# Nanobody variants against a bacterial polymer-forming cytoskeletal protein

The target is a polymer-forming cytoskeletal protein from bacteria. Its binding site is a face of β-strands and adjoining loops, with exposed aliphatic side chains among acidic and basic ones.

Target sequence: MRKKSYKNLSIIDRELKIEGSIKSAGKLIIKGQVNGTIEGDVVIIAKDGRVNSSATKVSSMTIGGDFQGNLSASRELIVLSTGICSGKVACKDLIVENGGILNAEVSCKTPNSLSTEKELPPFDHSELKEVEK

Starting nanobody (VHH): EVQVVESGGGLVQPGGSLRLSCAASGFSGGKSTEYIAWYRQAPGNQHERVAIIFANGSENYPDSVKGRFTISRDNAKNTGYLQMNSLKSEDTAVYYCARLVEDSSPGDPPQYWGQGTQVTVSS

Folding the sequences together gives this model.
């Protein structure tokens, strides 16, 4: 019986620095540094986490630390009061908590079509990047 | 050790209501909850956030549930709630409570998830 064992959970802790590409199918928590690309599902950049990424593609991103680069969040992006998000952002739903910093060019899709890829898009635009990834 | 436990799920007819609870225990002294969020997942789908409440009381909902779902929190009891009204068959899913905390201890996640509670809306 393992303590703190979480199904489909990966943690990049504070002293870990990754250079390269990360592909995660589950939950990914970044407390350390990532320089490179990320493909993921649910990703959380913790308060001390720092990500510099030329291409991050996720379903859900929560930013409590620092993100810089290009981000596509197909379902949601949440910038916490401690979070800083810079660069270019494409997302369906965006929440910036009071105190969070969003220093980015933002494109939020209006879900108006039911693409065969992501379901439940009540306001998806009819022909967006969702078609091609 | 931190535990997050959801409860309150069940079988309900369309148009009915359920109230889910998200109780937390085992927080070390000094930890505080940055937010409480409810996610749901139906078979074959990714998690969808259906409600979030931040420490300052701000709430947010996606359009799919806005006006029907209400999140709240009771900080004295370390408990969050999701009131779900006017339930539809499309709301059938496993509902998970996620809590983000300030704890940054090495090796510990800043976010905790419960095991999920099943909500089934069927006539």
């Amino acid at each position: 019986m393992r303590k703190k064992s979480y199904k489909n959970l990966s943690i990049i802790d504070r002293e870990l620095k990754i250079e390269g590409s990360i592909k995660s199918a589950g939950k990914l928590i970044i407390k350390g540094q990532v320089n490179g690309t990320i493909e993921g599902d649910v990703v959380i950049i913790a308060k001390d986490g720092r990500v510099n990424s030329s291409a991050t593609k996720v379903s859900s991103m929560t930013i409590g630390g620092d993100f810089q680069g290009n981000l596509s969040a197909s379902r949601e992006l949440i910038v916490l009061s401690t979070g800083i998000c810079s660069g270019k952002v494409a997302c369906k739903d965006l929440i910036v908590e009071n105190g969070g910093i969003l220093n980015a060019e933002v494109s939020c899709k209006t879900p108006n079509s039911l693409s065969t890829e992501k379901e439940l898009p009540p306001f998806d635009h009819s022909e967006l990047k969702e078609v091609e990834k | 050790e931190v535990q997050v436990v959801e409860s309150g799920g069940g079988l309900v007819q369309p148009g009915g209501s359920l109230r889910l609870s998200c109780a937390a225990s085992g927080f070390s002294g000094g930890k505080s909850t940055e937010y409480i969020a409810w996610y749901r997942q139906a078979p074959g789908n990714q998690h969808e956030r259906v409600a979030i409440i931040f420490a300052n009381g701000s709430e947010n909902y996606p359009d799919s549930v806005k006006g029907r779902f209400t999140i709240s929190r009771d900080n004295a009891k370390n408990t969050g709630y999701l009131q779900m009204n006017s339930l539809k068959s499309e709301d059938t899913a496993v509902y998970y409570c996620a809590r983000l905390v300030e704890d940054s201890s090495p090796g510990d996640p800043p976010q905790y998830w419960g095991q999920g509670t099943q909500v089934t809306v069927s006539s």

The structures here are modeled, so every effect on binding is a prediction rather than a measurement. Numbering runs sequentially along each chain and follows no antibody scheme.

In the starting model, the nanobody's CDR2 sets Phe54 against target Ile78, Ile95 and Glu97, while CDR1 rests Tyr35 on target Leu80. Framework Arg49 forms salt bridges with target Glu76 and Asp93, and CDR3 stretches across target Arg14, Ile29 and Lys31. Each mutant is compared with the parent sequence, meaning the best design up to that point.

## CDR2 and the loops around it

Phe54→Lys in CDR2, combined with Tyr112→Trp in CDR3, ranks far lower than the parent sequence. Originally, Phe54 covers target Ile78 and Ile95, and Tyr112 lies against target Tyr6. The mutant cannot be placed reliably, so its contacts are unknown. A charged lysine probably suits those isoleucines poorly, but either change could be responsible.

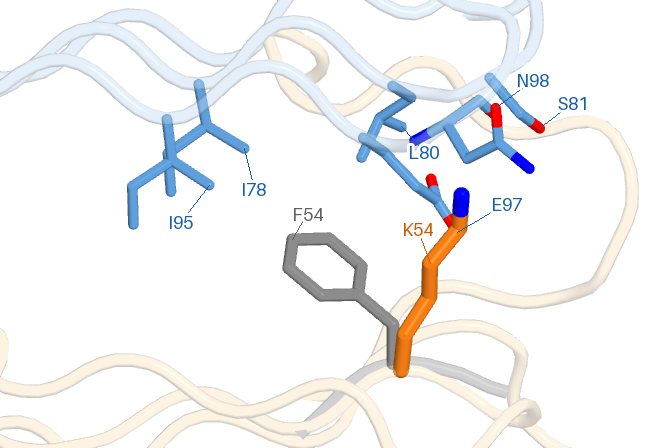
Phe54→Lys is overlaid on the parent pose near target Ile78, Leu80, Ile95 and Glu97, with the old side chain gray, the new one orange and target residues blue. Each close-up shows one of several predicted models, with close polar atoms joined by dashes; only those that persist from model to model count as bonds in the text.

With Asn56→Ser in CDR2 and Pro106→Ser in CDR3, computed binding goes up. Position 56 has no stable contact before or after, while position 106 moves from grazing target Asp13 and Arg14 to grazing Lys31. As the nanobody resettles, Asp103 gains a salt bridge to target Lys31, Tyr39 packs against target Glu76, and Leu100 meets target Ile44, although Pro109 and Pro110 lose some packing. Removing a proline may let the loop adjust, but the two changes are not tested apart. Both enter the parent sequence.

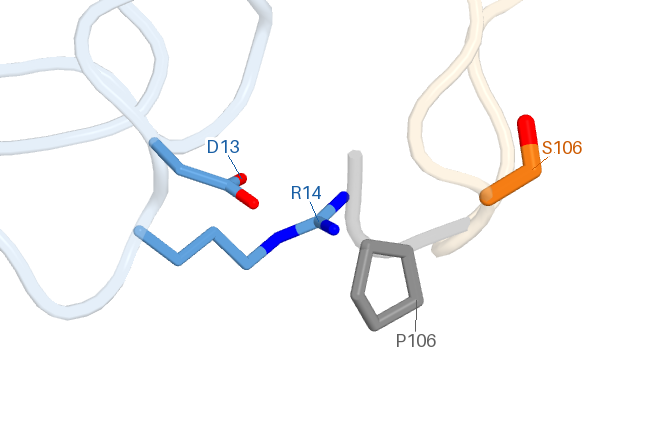
Pro106→Ser is shown beside target Asp13 and Arg14.

Asn60→Trp in CDR2 is predicted to bind far more weakly. Both side chains lie against target Ile95, so the large indole finds no new partner. The pose moves, separating framework Gln46 from target Arg75 and breaking the salt bridge from Asp103 to target Lys31. The added bulk may be levering the nanobody out of position.

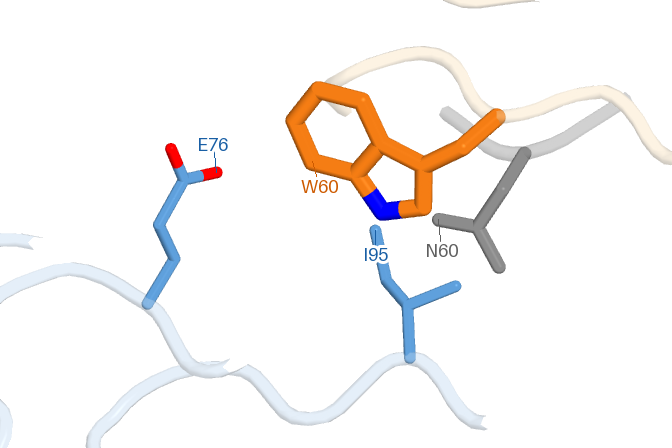
Asn60→Trp is shown with target Glu76 and Ile95.

Pairing Tyr35→Thr in CDR1 with Tyr112→Asp scores far below the parent sequence. Tyr35 had rested on target Leu80, whereas Tyr112 has no lasting contact in this parent. No dependable pose emerges for the mutant. Threonine may be too short to reach the leucine, though the new negative charge at 112 could also contribute.

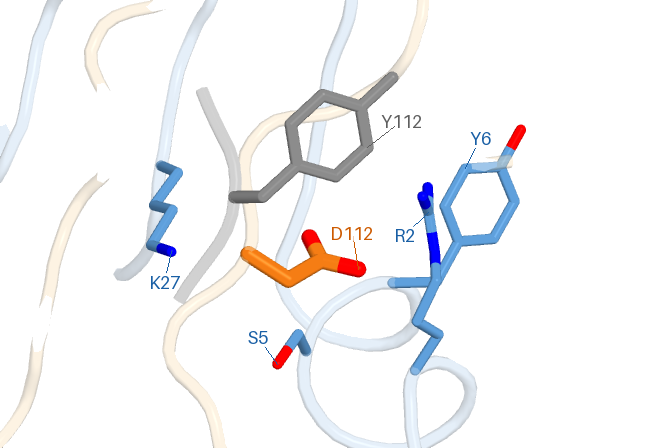
Tyr112→Asp is superimposed on the parent pose near target Arg2, Ser5, Tyr6 and Lys27.

## CDR3 and CDR2 on the strand face

Pro110→Gln in CDR3 ranks higher and is carried forward. The proline sat against target Ile29, while glutamine only brushes Ile29 and Leu9. In the adjusted pose, Tyr35 reaches target Ile78, Ser106 makes a backbone hydrogen bond with target Arg14, and Asp108 leans on target Lys31. Gln46 and His47 let go of target Arg75, and Leu100 leaves target Ile44. Since local packing decreases, the benefit probably comes from this wider rearrangement.

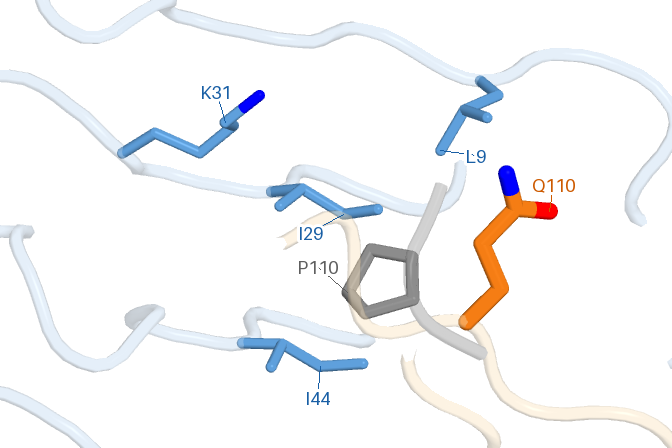
Pro110→Gln appears among target Leu9, Ile29, Lys31 and Ile44.

For Phe54→Arg together with Glu102→Ser in CDR3, computed binding goes down sharply. In the parent, Phe54 nestles among target Ile78, Leu80, Ile95 and Glu97, and Glu102 forms a salt bridge with target Lys47. The mutant's placement is uncertain. Putting charge on a nonpolar patch and removing an ion pair are both plausible costs.

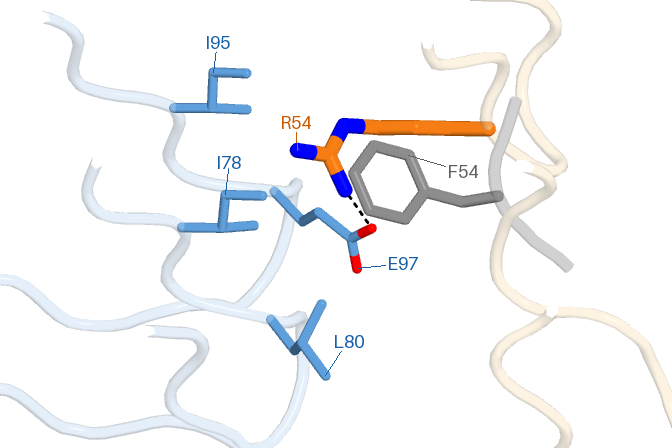
Phe54→Arg is drawn with target Ile78, Leu80, Ile95 and Glu97.

The CDR3 pair Glu102→Asp and Gln111→Gly ranks far worse. Aspartate keeps the charge but is one methylene shorter, and the salt bridge to target Lys47 disappears. Gln111 had a backbone hydrogen bond with target Lys27, whereas glycine only skims Lys27 and Ile44. The pose also shifts, and Ser106 loses its bond to target Arg14. Shorter reach, a floppier backbone or both may account for the drop.

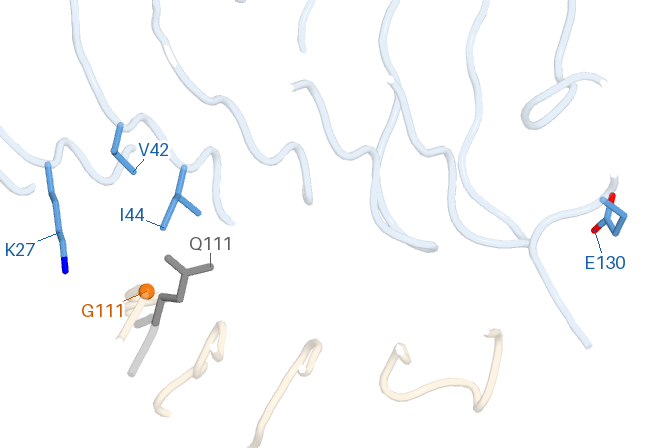
Gln111→Gly is shown near target Lys27, Val42 and Ile44.

Glu59→Thr in CDR2 leaves computed binding about the same and is not kept. Neither residue holds a contact with the target, which suggests that the interface has little use for this charge.

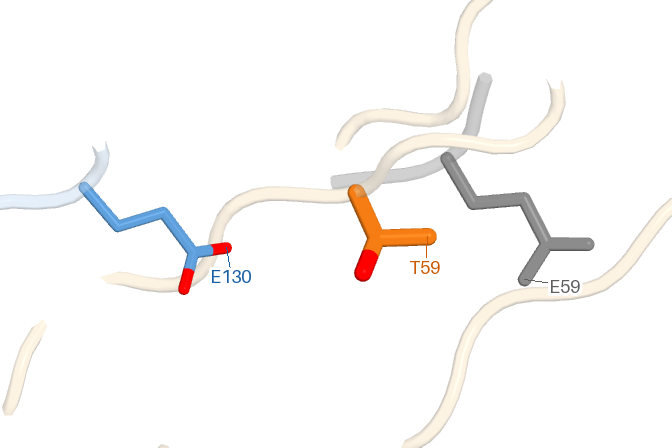
Glu59→Thr is shown with target Glu130.

Asn60→Trp, now in the parent sequence carrying Gln110, ranks lower. Tryptophan again takes over the contact with target Ile95 and displaces the nanobody. The penalty is milder than before, and no specific lost contact explains it, but both backgrounds favor the smaller asparagine.

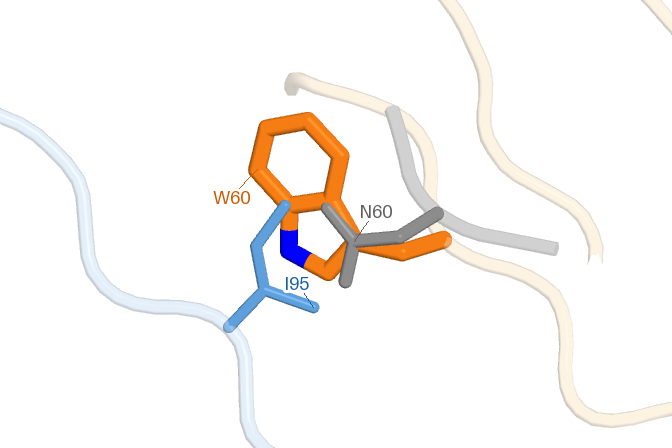
Asn60→Trp is drawn next to target Ile95.

## The middle of CDR3

Ser106→Lys plus Gly107→Arg ranks about level with the parent sequence, which stays as it is. Lys106 keeps the backbone hydrogen bond to target Arg14 but drops the one to Lys31. Where Gly107 only grazed target Lys31 and Ala46, arginine forms a salt bridge with target Asp48. In the shifted pose, however, Asp108 loses its salt bridge to target Lys31, so gains and losses may cancel.

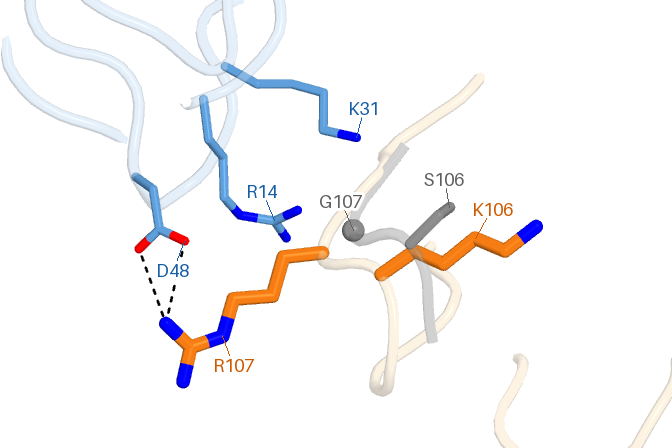
Ser106→Lys and Gly107→Arg appear with target Arg14, Lys31 and Asp48.

Ser105→Arg is predicted to bind about as tightly as the parent sequence and is set aside. Neither serine nor arginine engages the target steadily, so the long side chain is probably accommodated in solvent.

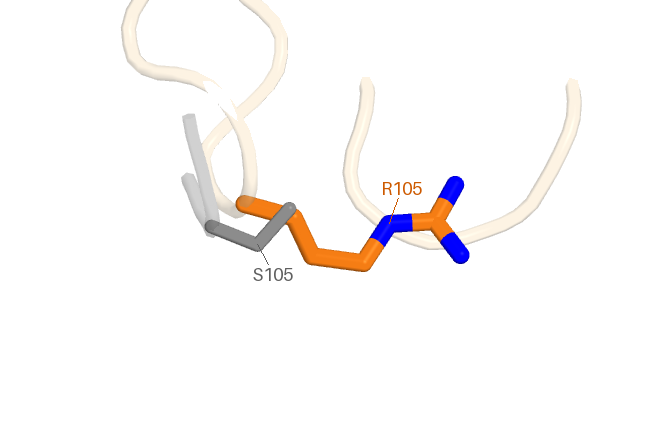
Ser105→Arg is shown with no target residue near enough to draw.

## CDR1 and CDR2 around target Leu80

Phe54→Ser scores far below the parent sequence. The change removes the ring that spanned target Ile78, Leu80, Ile95 and Glu97, and the model no longer settles on a clear binding mode. Because it is made alone, it shows that position 54 matters in its own right. A small hydroxyl side chain presumably cannot bury this largely nonpolar surface.

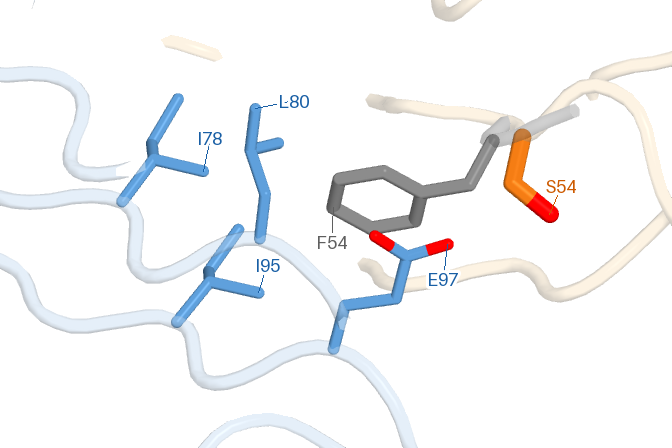
Phe54→Ser is laid over the parent pose beside target Ile78, Leu80, Ile95 and Glu97.

Glu34→Leu in CDR1 is predicted to bind more tightly and joins the parent sequence. Glutamate had no regular partner, and leucine makes only light contact with target Leu80. The pose adjusts so that Ser56 now packs against target Glu97 and forms a backbone hydrogen bond with it. Exchanging a charge for a nonpolar group at the patch's edge may help neighboring CDR2 seat more closely.

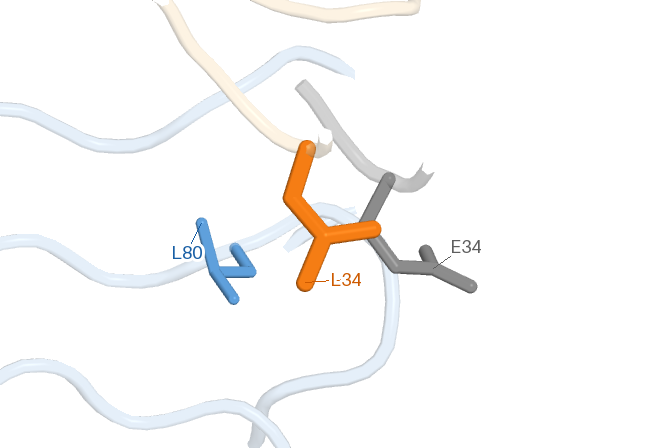
Glu34→Leu is shown beside target Leu80.

## Loop contacts from target Ile44 to Glu97

Combining Ser56→His with Pro109→Tyr in CDR3 leaves the ranking essentially unchanged, and neither is retained. Histidine gives up serine's hydrogen bonds to target Glu97 and merely brushes Glu97 and Ser81. Tyrosine keeps proline's contacts with target Ile44 and Ala46, trading Ile29 for Lys47, Gly64 and Leu80. As the pose moves, Gln111 gains packing, while Tyr35 leaves target Ile78 and Ser106 loses its bond to target Lys31. The broader packing may offset the lost hydrogen bonds.

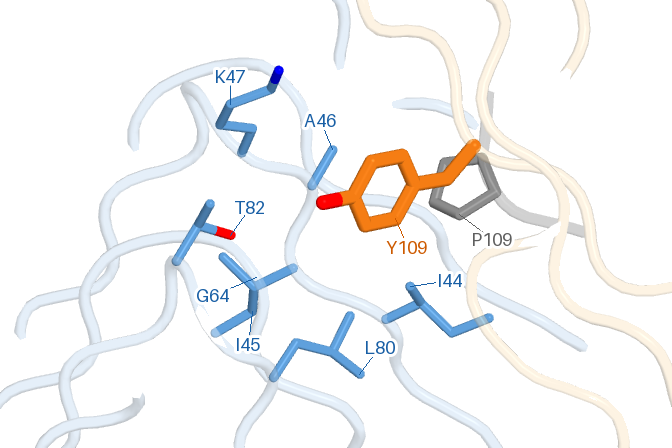
Pro109→Tyr appears among target Ile44, Ala46, Lys47, Gly64 and Leu80.

With Phe54→Glu, computed binding goes down steeply. The mutant has no trustworthy pose, but in the parent's arrangement its carboxylate would face target Ile78, Leu80 and Ile95, next to the like charge of Glu97. Since mutants with basic, neutral polar and acidic residues here all fare badly, the loss of hydrophobic packing is the likeliest shared cause.

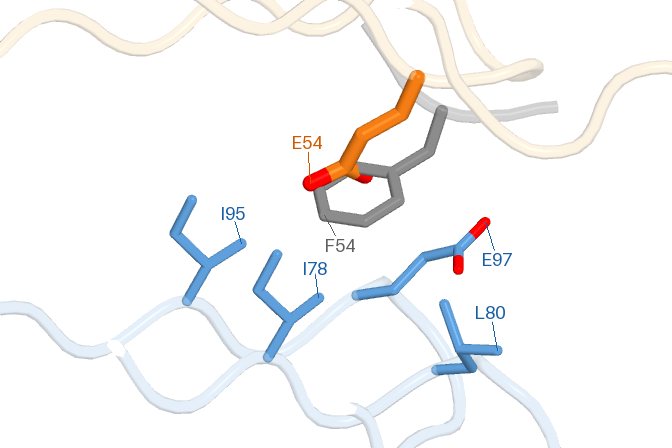
Phe54→Glu is drawn with target Ile78, Leu80, Ile95 and Glu97.

Ile52→Tyr in CDR2 ranks worse and is dropped. Isoleucine only just reaches target Ile78 and Ile95, and tyrosine packs more fully against both. However, the nanobody shifts and framework Arg49 loses its salt bridge to target Glu76. The extra packing apparently does not repay that disturbance.

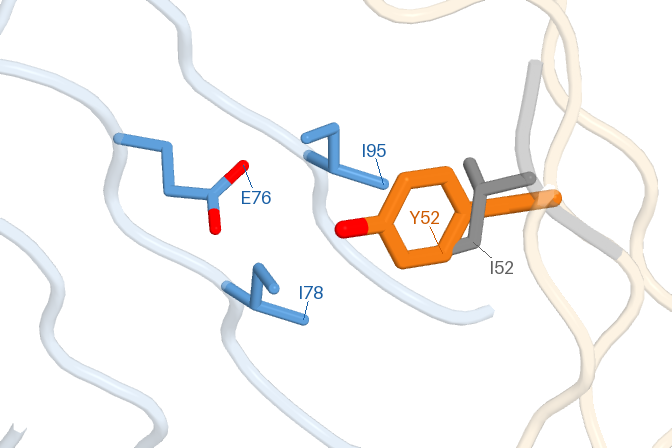
Ile52→Tyr is shown near target Glu76, Ile78 and Ile95.

## The whole interface

The top-ranked design carries Glu34→Leu, Asn56→Ser, Pro106→Ser and Pro110→Gln. It ranks far higher than the starting nanobody, and its interface is modeled with confidence.

Final sequence: EVQVVESGGGLVQPGGSLRLSCAASGFSGGKSTLYIAWYRQAPGNQHERVAIIFASGSENYPDSVKGRFTISRDNAKNTGYLQMNSLKSEDTAVYYCARLVEDSSSGDPQQYWGQGTQVTVSS

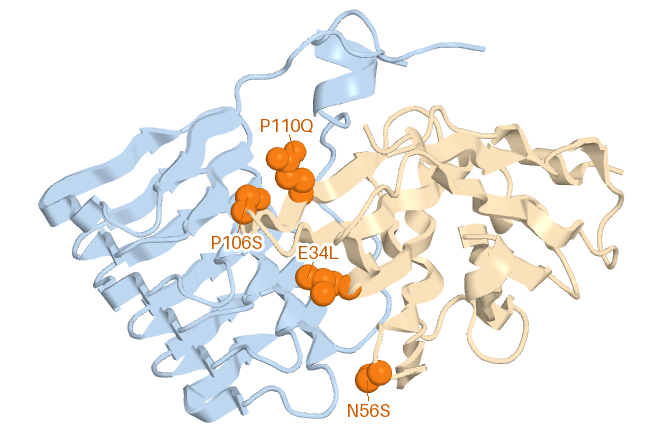
The final complex shows the target in pale blue and the nanobody in pale orange, with side chains that differ from the start as orange spheres.

The predictions favor aromatic cover for target Ile78, Leu80 and Ile95, supplied chiefly by Phe54 with Tyr35 alongside. Around this center, they favor nonpolar leucine at 34 and compact asparagine at 60, with a small hydrogen-bonding serine at 56 facing target Glu97. Framework Tyr39 and Arg49, though never varied, provide a hydroxyl for target Glu76 and a positive charge for target Glu76 and Asp93.

In CDR3, the favored arrangement has Ser106 and Gln110 in place of prolines, acidic Asp108 at target Lys31, and nonpolar Pro109 over target Ile29, Ile44 and Ala46. Backbone hydrogen bonds link Ser106 to target Arg14 and Lys31, and Gln111 to target Lys27.

The models argue against polar or charged residues at 54 and bulky aromatics at 52 or 60. Tyr35, Glu102, Gln111 and Tyr112 are safest left alone, although that evidence comes only from paired changes. Extra positive charge at 105 to 107 is tolerated but brings no predicted gain.